# Shaping a helical minibinder against a MarR family regulator

One phenylalanine stood out in the binding site of the target, a MarR family transcriptional regulator from Spirochaetales. Its ring met tryptophan, tyrosine and leucine side chains from the starting binder, a three-helix protein of 75 residues.

Target sequence: MGFPGEILHPGSLRSKAEGSYLVHGGPHETDFVFSLVRIVADYFLRSRGLNFPRMMILFRLAHKGQCSVSDISHHMQISAPGASQLLDKLVEVGYVSRAENNDDRRMRNIEITSKGLALVQELKKEHQQKLITLMEAVPLQEREQLRKSLETLNRILRSMQ

Starting binder sequence: MSEEEREAEEIFDQLWEVLENLWDVPDDSDVEELLRIVEPLYRAMFRLRSGGGAEAIIFYLGLILYELRRRRRRR

Computed backbone of the complex, before any changes:
Amino acid sequence: MGFPGEILHPGSLRSKAEGSYLVHGGPHETDFVFSLVRIVADYFLRSRGLNFPRMMILFRLAHKGQCSVSDISHHMQISAPGASQLLDKLVEVGYVSRAENNDDRRMRNIEITSKGLALVQELKKEHQQKLITLMEAVPLQEREQLRKSLETLNRILRSMQ
Amino acid sequence: MSEEEREAEEIFDQLWEVLENLWDVPDDSDVEELLRIVEPLYRAMFRLRSGGGAEAIIFYLGLILYELRRRRRRR
């Protein structure tokens, strides 16, 4: 099972969007690259009943414990029917459950299951292990800048809570 | 555990912490300063992908960047 990053090889991604990419410089380059990463990640997550939006839902639920369908629609910038469809698949594969009927007039609560939490933990461990294996390939200067930038981001974010 | 393994674990923990903290701030928060830090960082890590080694970093920075841009569009 390949790590998602393997499918980010410039040659394979660039051929699909080369024309559009070359016309727009600056900030749009980052949007283009992110879109390609998202598309390729979706392809490789499909065997687990996942795609990028579903994985984001699981990661968020692992942190929050629960959320509503409205929260998911809002944060994912998708319609309520779209959010419901994403959730239906996650319920089908057993990663989340719905608390219905009792509170349907207030909000539906979506909760992560133990199977879903286990999957999130497995993905985190897999990604952490991949990072350990690959950290030596990141030059020292970039590793130092990464660490410093992450510390700064976390400091700013904590001040906004 | 080696020094390199320790460094990688700390960086991963910080990446994950950024995402968790971002989920904890109000949706209408001003994210421009965060974007000014994350966008160049993402671009730098993406350039390194052809040498191997940055895929997990790029994935999580991409998630963070996605959330930040979603919030900017709402402002």

That ring belonged to target Phe59. Each variant below was made by mutating the running best, initially the starting binder. All structures and outcomes were computed, and none was confirmed by experiment.

## 1. Glu5Pro/Leu15Ser/Glu17Val/Arg74Lys

Glu5Pro/Leu15Ser/Glu17Val/Arg74Lys gave a poorer predicted binder than the starting design. Position 5 lost target Ile132 and position 17 its salt bridge to target Arg158, while the new lysine hydrogen-bonded to target His74. Proline may have disturbed the first helix, and serine probably suited target Leu150 less than leucine had, but the effects could not be separated.

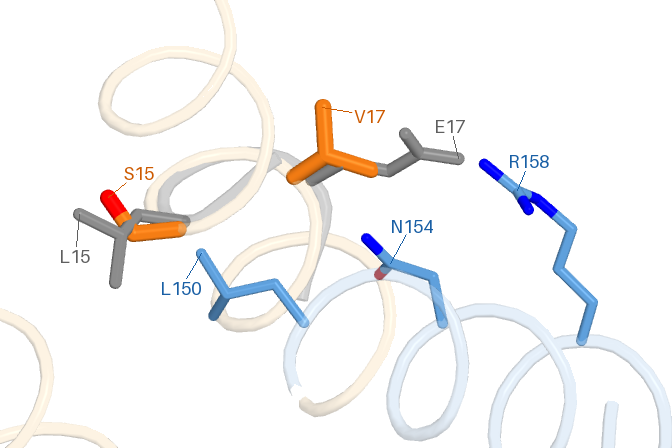
Glu17Val and Leu15Ser beside target Leu150, Asn154 and Arg158, with old side chains gray, new ones orange and target residues blue. Each close-up shows one of several predicted models, with close polar atoms joined by dashes; the text counts only contacts that most of the models share.

## 2. Gly51Asn

The binder with Gly51Asn was expected to bind more avidly than the running best. This loop glycine had made no lasting contact. Asparagine hydrogen-bonded to the side chain and backbone of target Thr133 and rested against target Leu134, suggesting that the loop had gained a foothold. The mutation was carried forward.

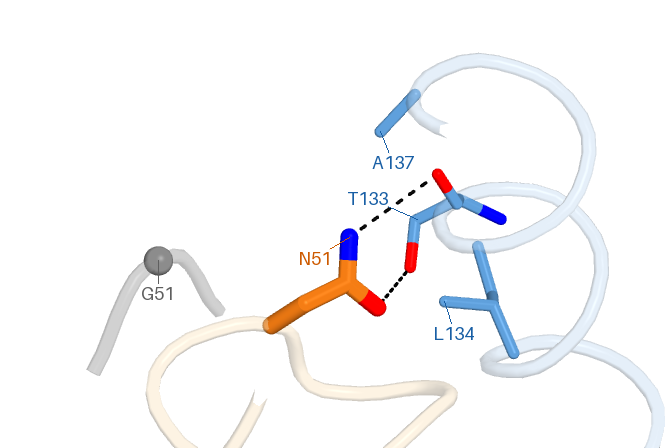
Gly51Asn near target Thr133, Leu134 and Ala137, with the old binder superimposed on the new pose.

## 3. Tyr42Phe

Against the target, the Tyr42Phe form was modelled on a par with the running best and was not kept. Without its hydroxyl, this second-helix ring still touched target Val33 and Val37 but left target Phe34. The hydroxyl apparently added little on this nonpolar patch.

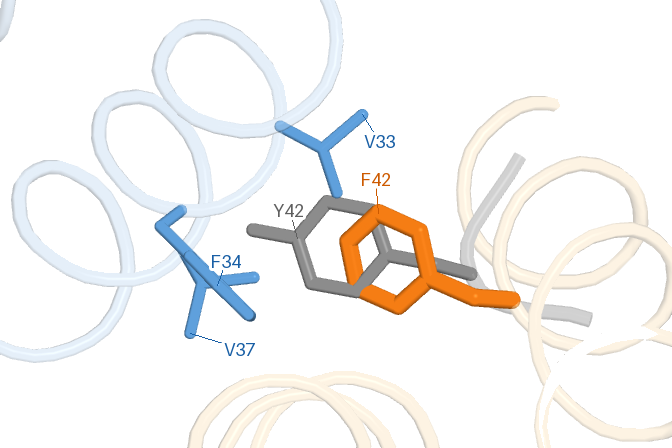
Tyr42Phe beside target Val33, Phe34 and Val37.

## 4. Glu17Arg

The Glu17Arg variant showed essentially unchanged predicted binding and was set aside. Reversing this first-helix charge removed the salt bridge to target Arg158 while preserving contact with target Asn154. The bridge therefore seemed dispensable, and an unlikely sole cause of the first variant's decline.

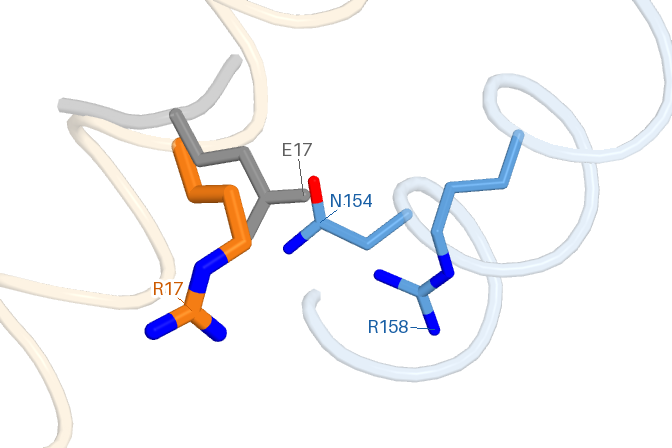
Glu17Arg with target Asn154 and Arg158.

## 5. Trp16Phe/Ala44Leu

Trp16Phe/Ala44Leu left predicted binding level with the running best, which stayed in place. The smaller ring retained target Phe59 and Lys124 but lost Val120, while the second-helix leucine newly reached target Glu142 and Gln145. Binder Asn51 lost its hydrogen bonds to target Thr133, so gains and losses may have cancelled.

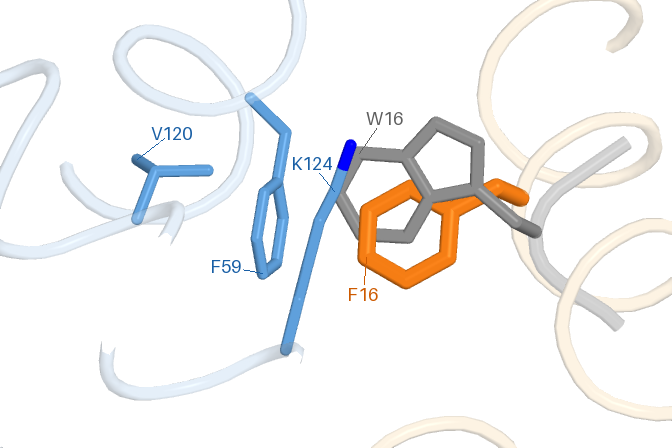
Trp16Phe among target Phe59, Val120 and Lys124.

## 6. Phe12Met/Val18Arg/Leu34Glu/Glu39Val

With Phe12Met/Val18Arg/Leu34Glu/Glu39Val, the binder was predicted to bind far less avidly than the running best. It could not be placed reliably on the target, so its new contacts were unknown. Binder Val18 and Leu34 had both covered target Leu153 and Leu157. Burying charges there would plausibly be costly, although the other mutations may have contributed.

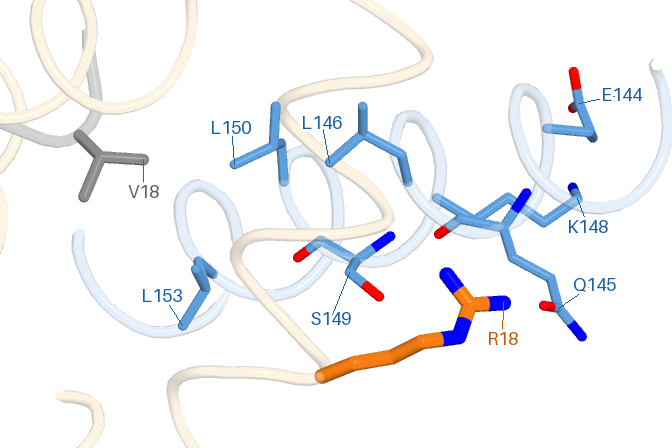
Val18Arg with target Leu146, Leu150, Leu153 and their neighbours, the variant superimposed on the earlier design's pose.

## 7. Arg74Ser

The Arg74Ser form performed about as well as the running best in the prediction and was not adopted. Near the binder's C-terminus, arginine had leaned on target loop residue Gln77, and serine hydrogen-bonded to it instead. Either polar side chain seemed adequate here.

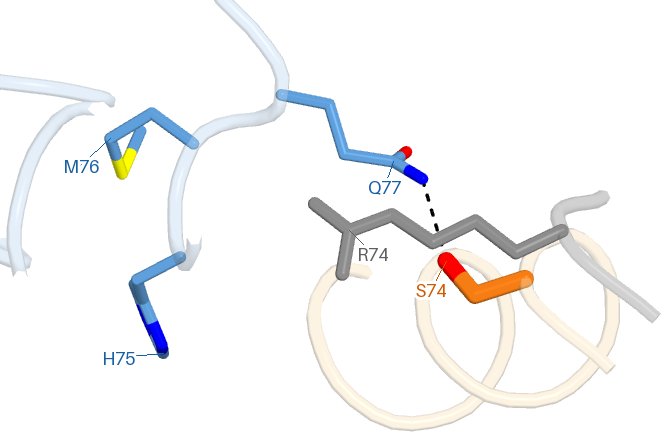
Arg74Ser beside target His75, Met76 and Gln77.

## 8. Phe12Leu/Ile57His

The Phe12Leu/Ile57His variant showed poorer computed binding. Both original side chains had touched target Leu131. Leucine kept the phenylalanine's partners, but the third-helix histidine met target Leu134 instead, and binder Asn51 lost its hydrogen bonds to target Thr133. Thinner hydrophobic cover over target Leu131 was a plausible cause, to which either mutation could have contributed.

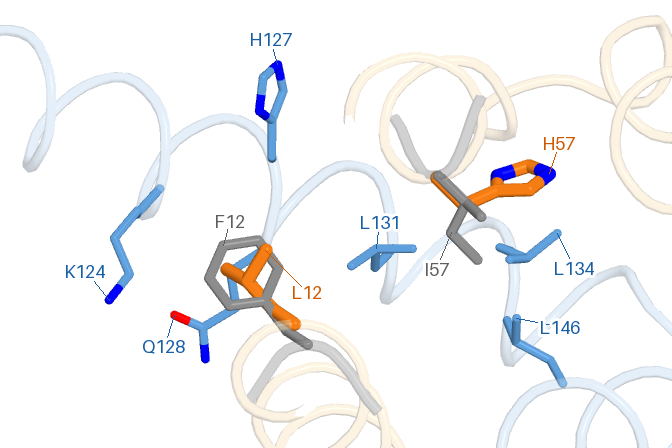
Phe12Leu and Ile57His with target Lys124, His127, Gln128, Leu131, Leu134 and Leu146.

## 9. Glu7Asp/Ile37Tyr

Glu7Asp/Ile37Tyr yielded a binder predicted to match the running best, and neither mutation was retained. The shorter acid preserved the salt bridge to target Arg143. On the second helix, tyrosine exchanged target Ser149 and Leu153 for Ile156, while binder Leu34 lost target Leu153 and Ile156. The bulkier ring appeared to redistribute packing without improving it.

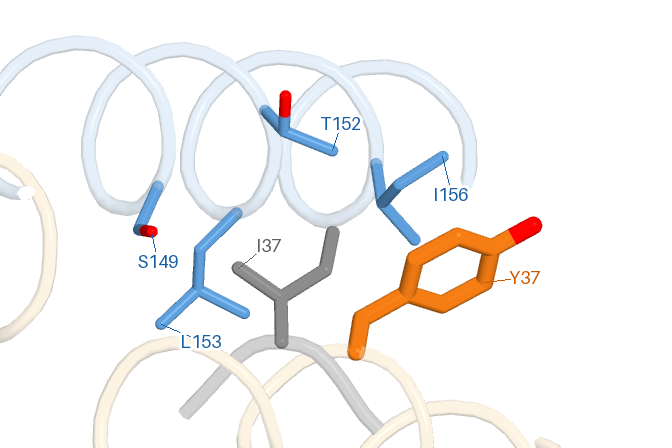
Ile37Tyr near target Ser149, Thr152, Leu153 and Ile156.

## 10. Asp24Glu

The binder with Asp24Glu was expected to bind about as avidly as the running best, which stood. At the end of the first helix, the longer acid switched its salt bridge from target Arg60 to Lys64 and still touched target Gln161. One basic partner apparently served as well as the other.

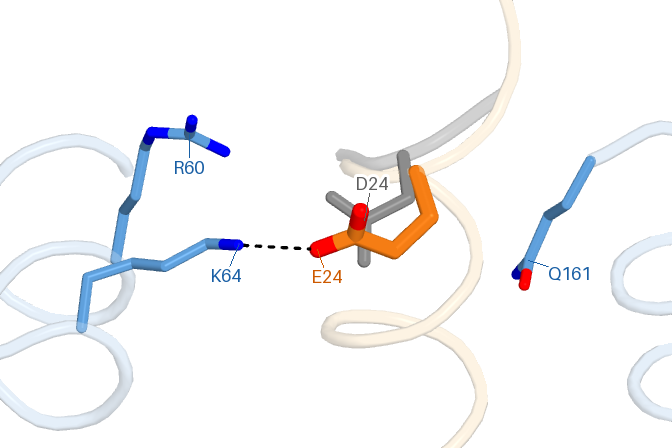
Asp24Glu with target Arg60, Lys64 and Gln161.

## 11. Glu5Asp/Leu15Met

The Glu5Asp/Leu15Met form was modelled level with the running best and was not kept. Although the pose shifted, aspartate still met target Ile132 and methionine target Leu150. Unlike the earlier proline and serine, these replacements conserved charge and hydrophobicity respectively, which may explain why they were tolerated.

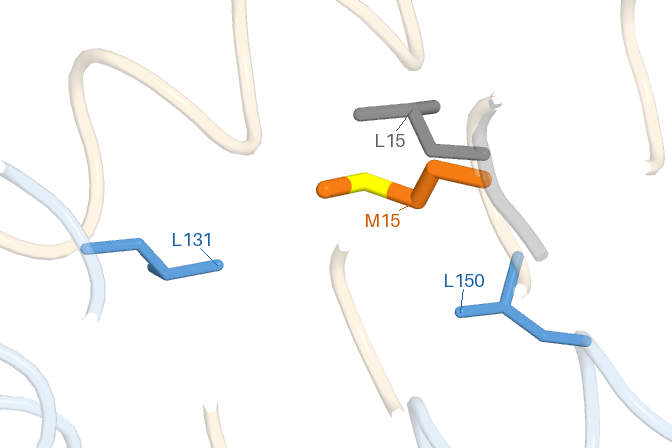
Leu15Met beside target Leu131 and Leu150.

## 12. Gly62Ser/Leu63Met

The Gly62Ser/Leu63Met variant showed better predicted binding and became the running best. Midway along the third helix, glycine had only grazed target Phe34 and Phe52, whereas serine settled against target Val37 and Phe52. Methionine kept leucine's partners, target Phe52, Met55, Met56 and Phe59. Serine may have filled a small gap and flexible methionine eased the fit, but neither was tested alone.

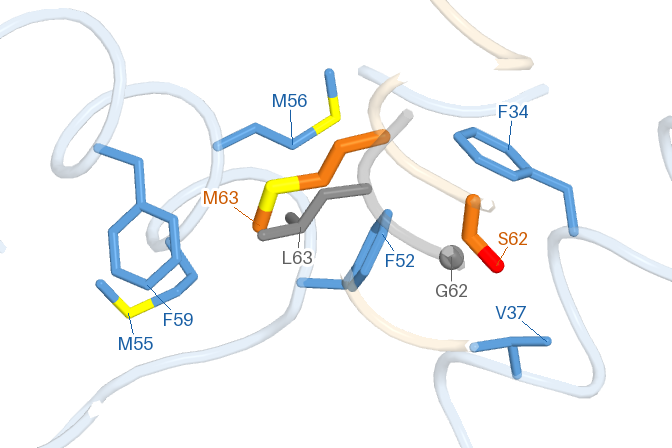
Leu63Met and Gly62Ser among target Phe34, Val37, Phe52, Met55, Met56 and Phe59.

## 13. Glu9Asp/Leu34Gln/Ala56Met/Glu67Gln

Glu9Asp/Leu34Gln/Ala56Met/Glu67Gln made a poorer binder than the running best in the prediction. Position 34 lost target Leu157 and Met160, and position 67 its hydrogen bond to target His75. The aspartate gained a hydrogen bond to target Gln128, and the methionine added contact with target Lys130 and Leu131. A polar amide at position 34 probably suited its greasy surroundings poorly, though its share of the decline was uncertain.

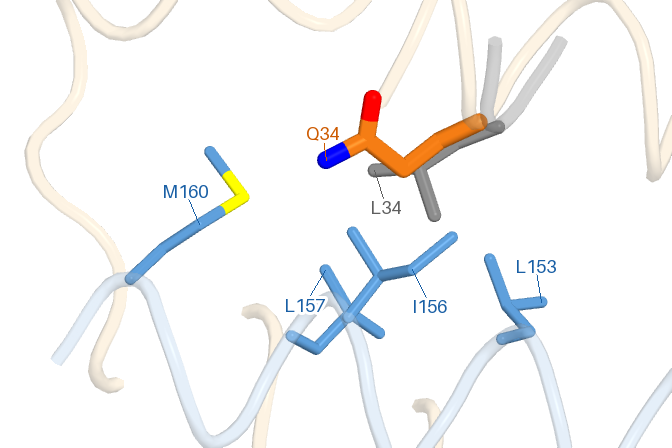
Leu34Gln with target Leu153, Ile156, Leu157 and Met160.

## 14. Arg49Phe/Gly53Met

With Arg49Phe/Gly53Met, the binder was predicted to hold the target about as avidly as the running best, and both mutations were dropped. Loop position 49 had no stable partner before or after. Methionine reached target Ala137, but the glycine's backbone hydrogen bonds to target Lys130 and Thr133 disappeared, as did those of binder Asn51. New packing perhaps offset the lost bonds.

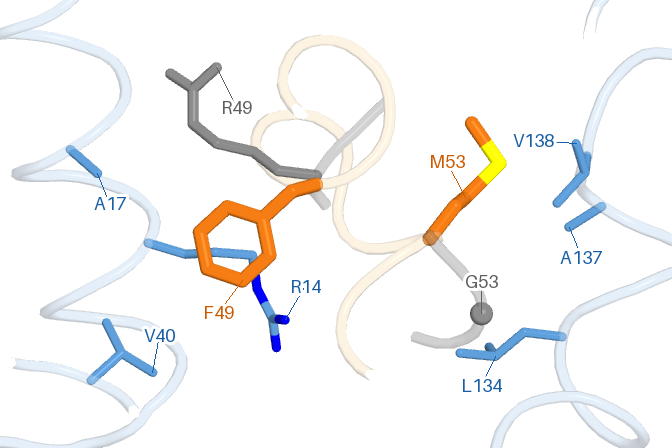
Gly53Met and Arg49Phe with target Arg14, Ala17, Val40, Leu134, Ala137 and Val138, the old binder superimposed on the new pose.

## 15. Tyr42Phe/Met45Leu/Gly52Pro/Glu55Met

Against the target, the Tyr42Phe/Met45Leu/Gly52Pro/Glu55Met form was computed to outperform the running best, and all four mutations were carried forward. Position 55 moved from target Val40 to Tyr43 and Phe44, rings that should suit methionine better than glutamate. Where glycine had made only glancing contact, proline lay against target Lys130 and may have stiffened the start of the third helix.

Position 42, by then out of steady contact, engaged target Val33 and Leu36 as phenylalanine, while position 45 still only brushed target Leu134. Tyr42Phe alone had been neutral in an earlier background, and no single mutation could be credited.

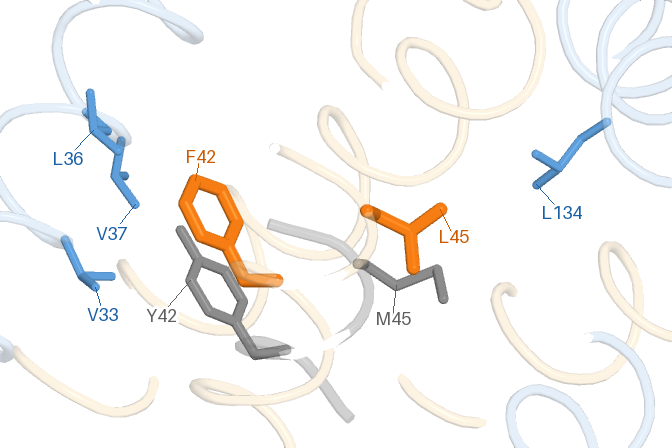
Tyr42Phe and Met45Leu near target Val33, Leu36, Val37 and Leu134.

## 16. Arg43Val

The Arg43Val variant showed about the same modelled binding and was not adopted. The second-helix arginine had formed a salt bridge with target Glu29, whereas valine scarcely reached target Val33. This ion pair, too, seemed to contribute little.

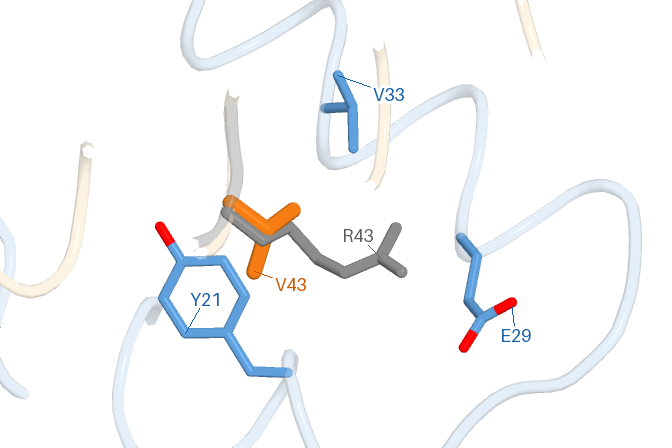
Arg43Val with target Tyr21, Glu29 and Val33.

## 17. Glu7Trp/Phe12Trp/Asn21Gln/Leu65Phe

Glu7Trp/Phe12Trp/Asn21Gln/Leu65Phe lowered predicted binding relative to the running best. Position 7 traded its salt bridge to target Arg143 for wider packing, and position 12 added target His127. Position 21 lost its hydrogen bonds to target Gln161 but gained others to the target backbone, and position 65 moved from target Val37 to Phe34. The contacts gave no clear explanation, although the larger side chains may together have strained the fit.

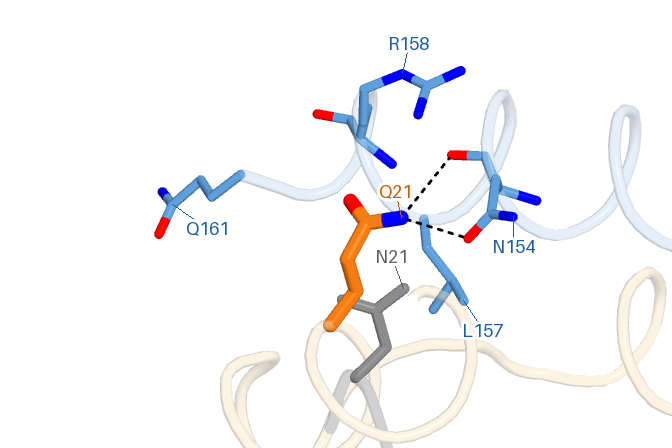
Asn21Gln beside target Asn154, Leu157, Arg158 and Gln161.

## 18. Val18Asn/Arg43Leu

The binder with Val18Asn/Arg43Leu was expected to bind less avidly than the running best. Asparagine hydrogen-bonded to target Asn154 but gave up valine's contact with target Leu153. Leucine exchanged the salt bridge to target Glu29 for packing against target Val33. Because Arg43Val had shed that bridge harmlessly, polarity at position 18 was the likelier cause.

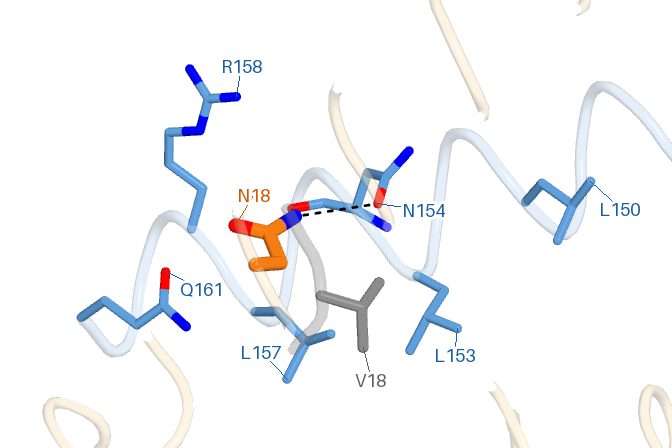
Val18Asn among target Leu150, Leu153, Asn154, Leu157, Arg158 and Gln161.

## The resulting design and the target's preferences

The best design overall was variant 15: MSEEEREAEEIFDQLWEVLENLWDVPDDSDVEELLRIVEPLFRALFRLRSNPGAMAIIFYLSMILYELRRRRRRR

It carried Tyr42Phe/Met45Leu/Gly51Asn/Gly52Pro/Glu55Met/Gly62Ser/Leu63Met. Its interface was modelled with confidence, and its predicted binding was far better than that of the starting binder.

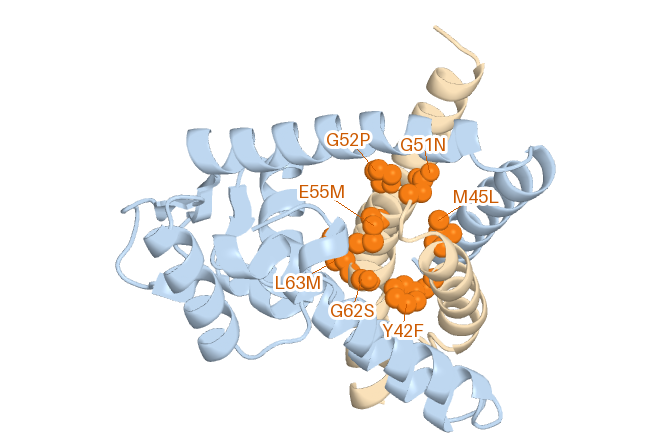
The whole final complex, with the target pale blue, the binder pale orange and side chains that differ from the start as orange spheres.

The predictions favored a hydrophobic face against the target's C-terminal helices: binder Phe12 and Ile57 on target Leu131, leucine or methionine at binder position 15 on target Leu150, and aliphatic side chains at binder positions 18 and 34 around target Leu157. Binder Trp16 and Tyr60 remained against target Phe59.

Predicted gains centred on the binder's third helix and the loop before it. Asparagine at position 51, facing target Thr133, was the only mutation shown to help alone. Serine at 62 and methionine at 63, beside target Phe52, were favored as a pair. Proline at 52 and methionine at 55, the latter against target Tyr43 and Phe44, were favored together with phenylalanine at 42 and leucine at 45.

The predictions were largely indifferent to the salt bridges from binder positions 17 and 43 and to the polar exchanges at 24 and 74. They disfavored variants with polar or charged side chains at 15, 18, 34 or 57, proline within the first helix, or several enlarged interface residues at once, although each of these warnings rested on mutations made in combination.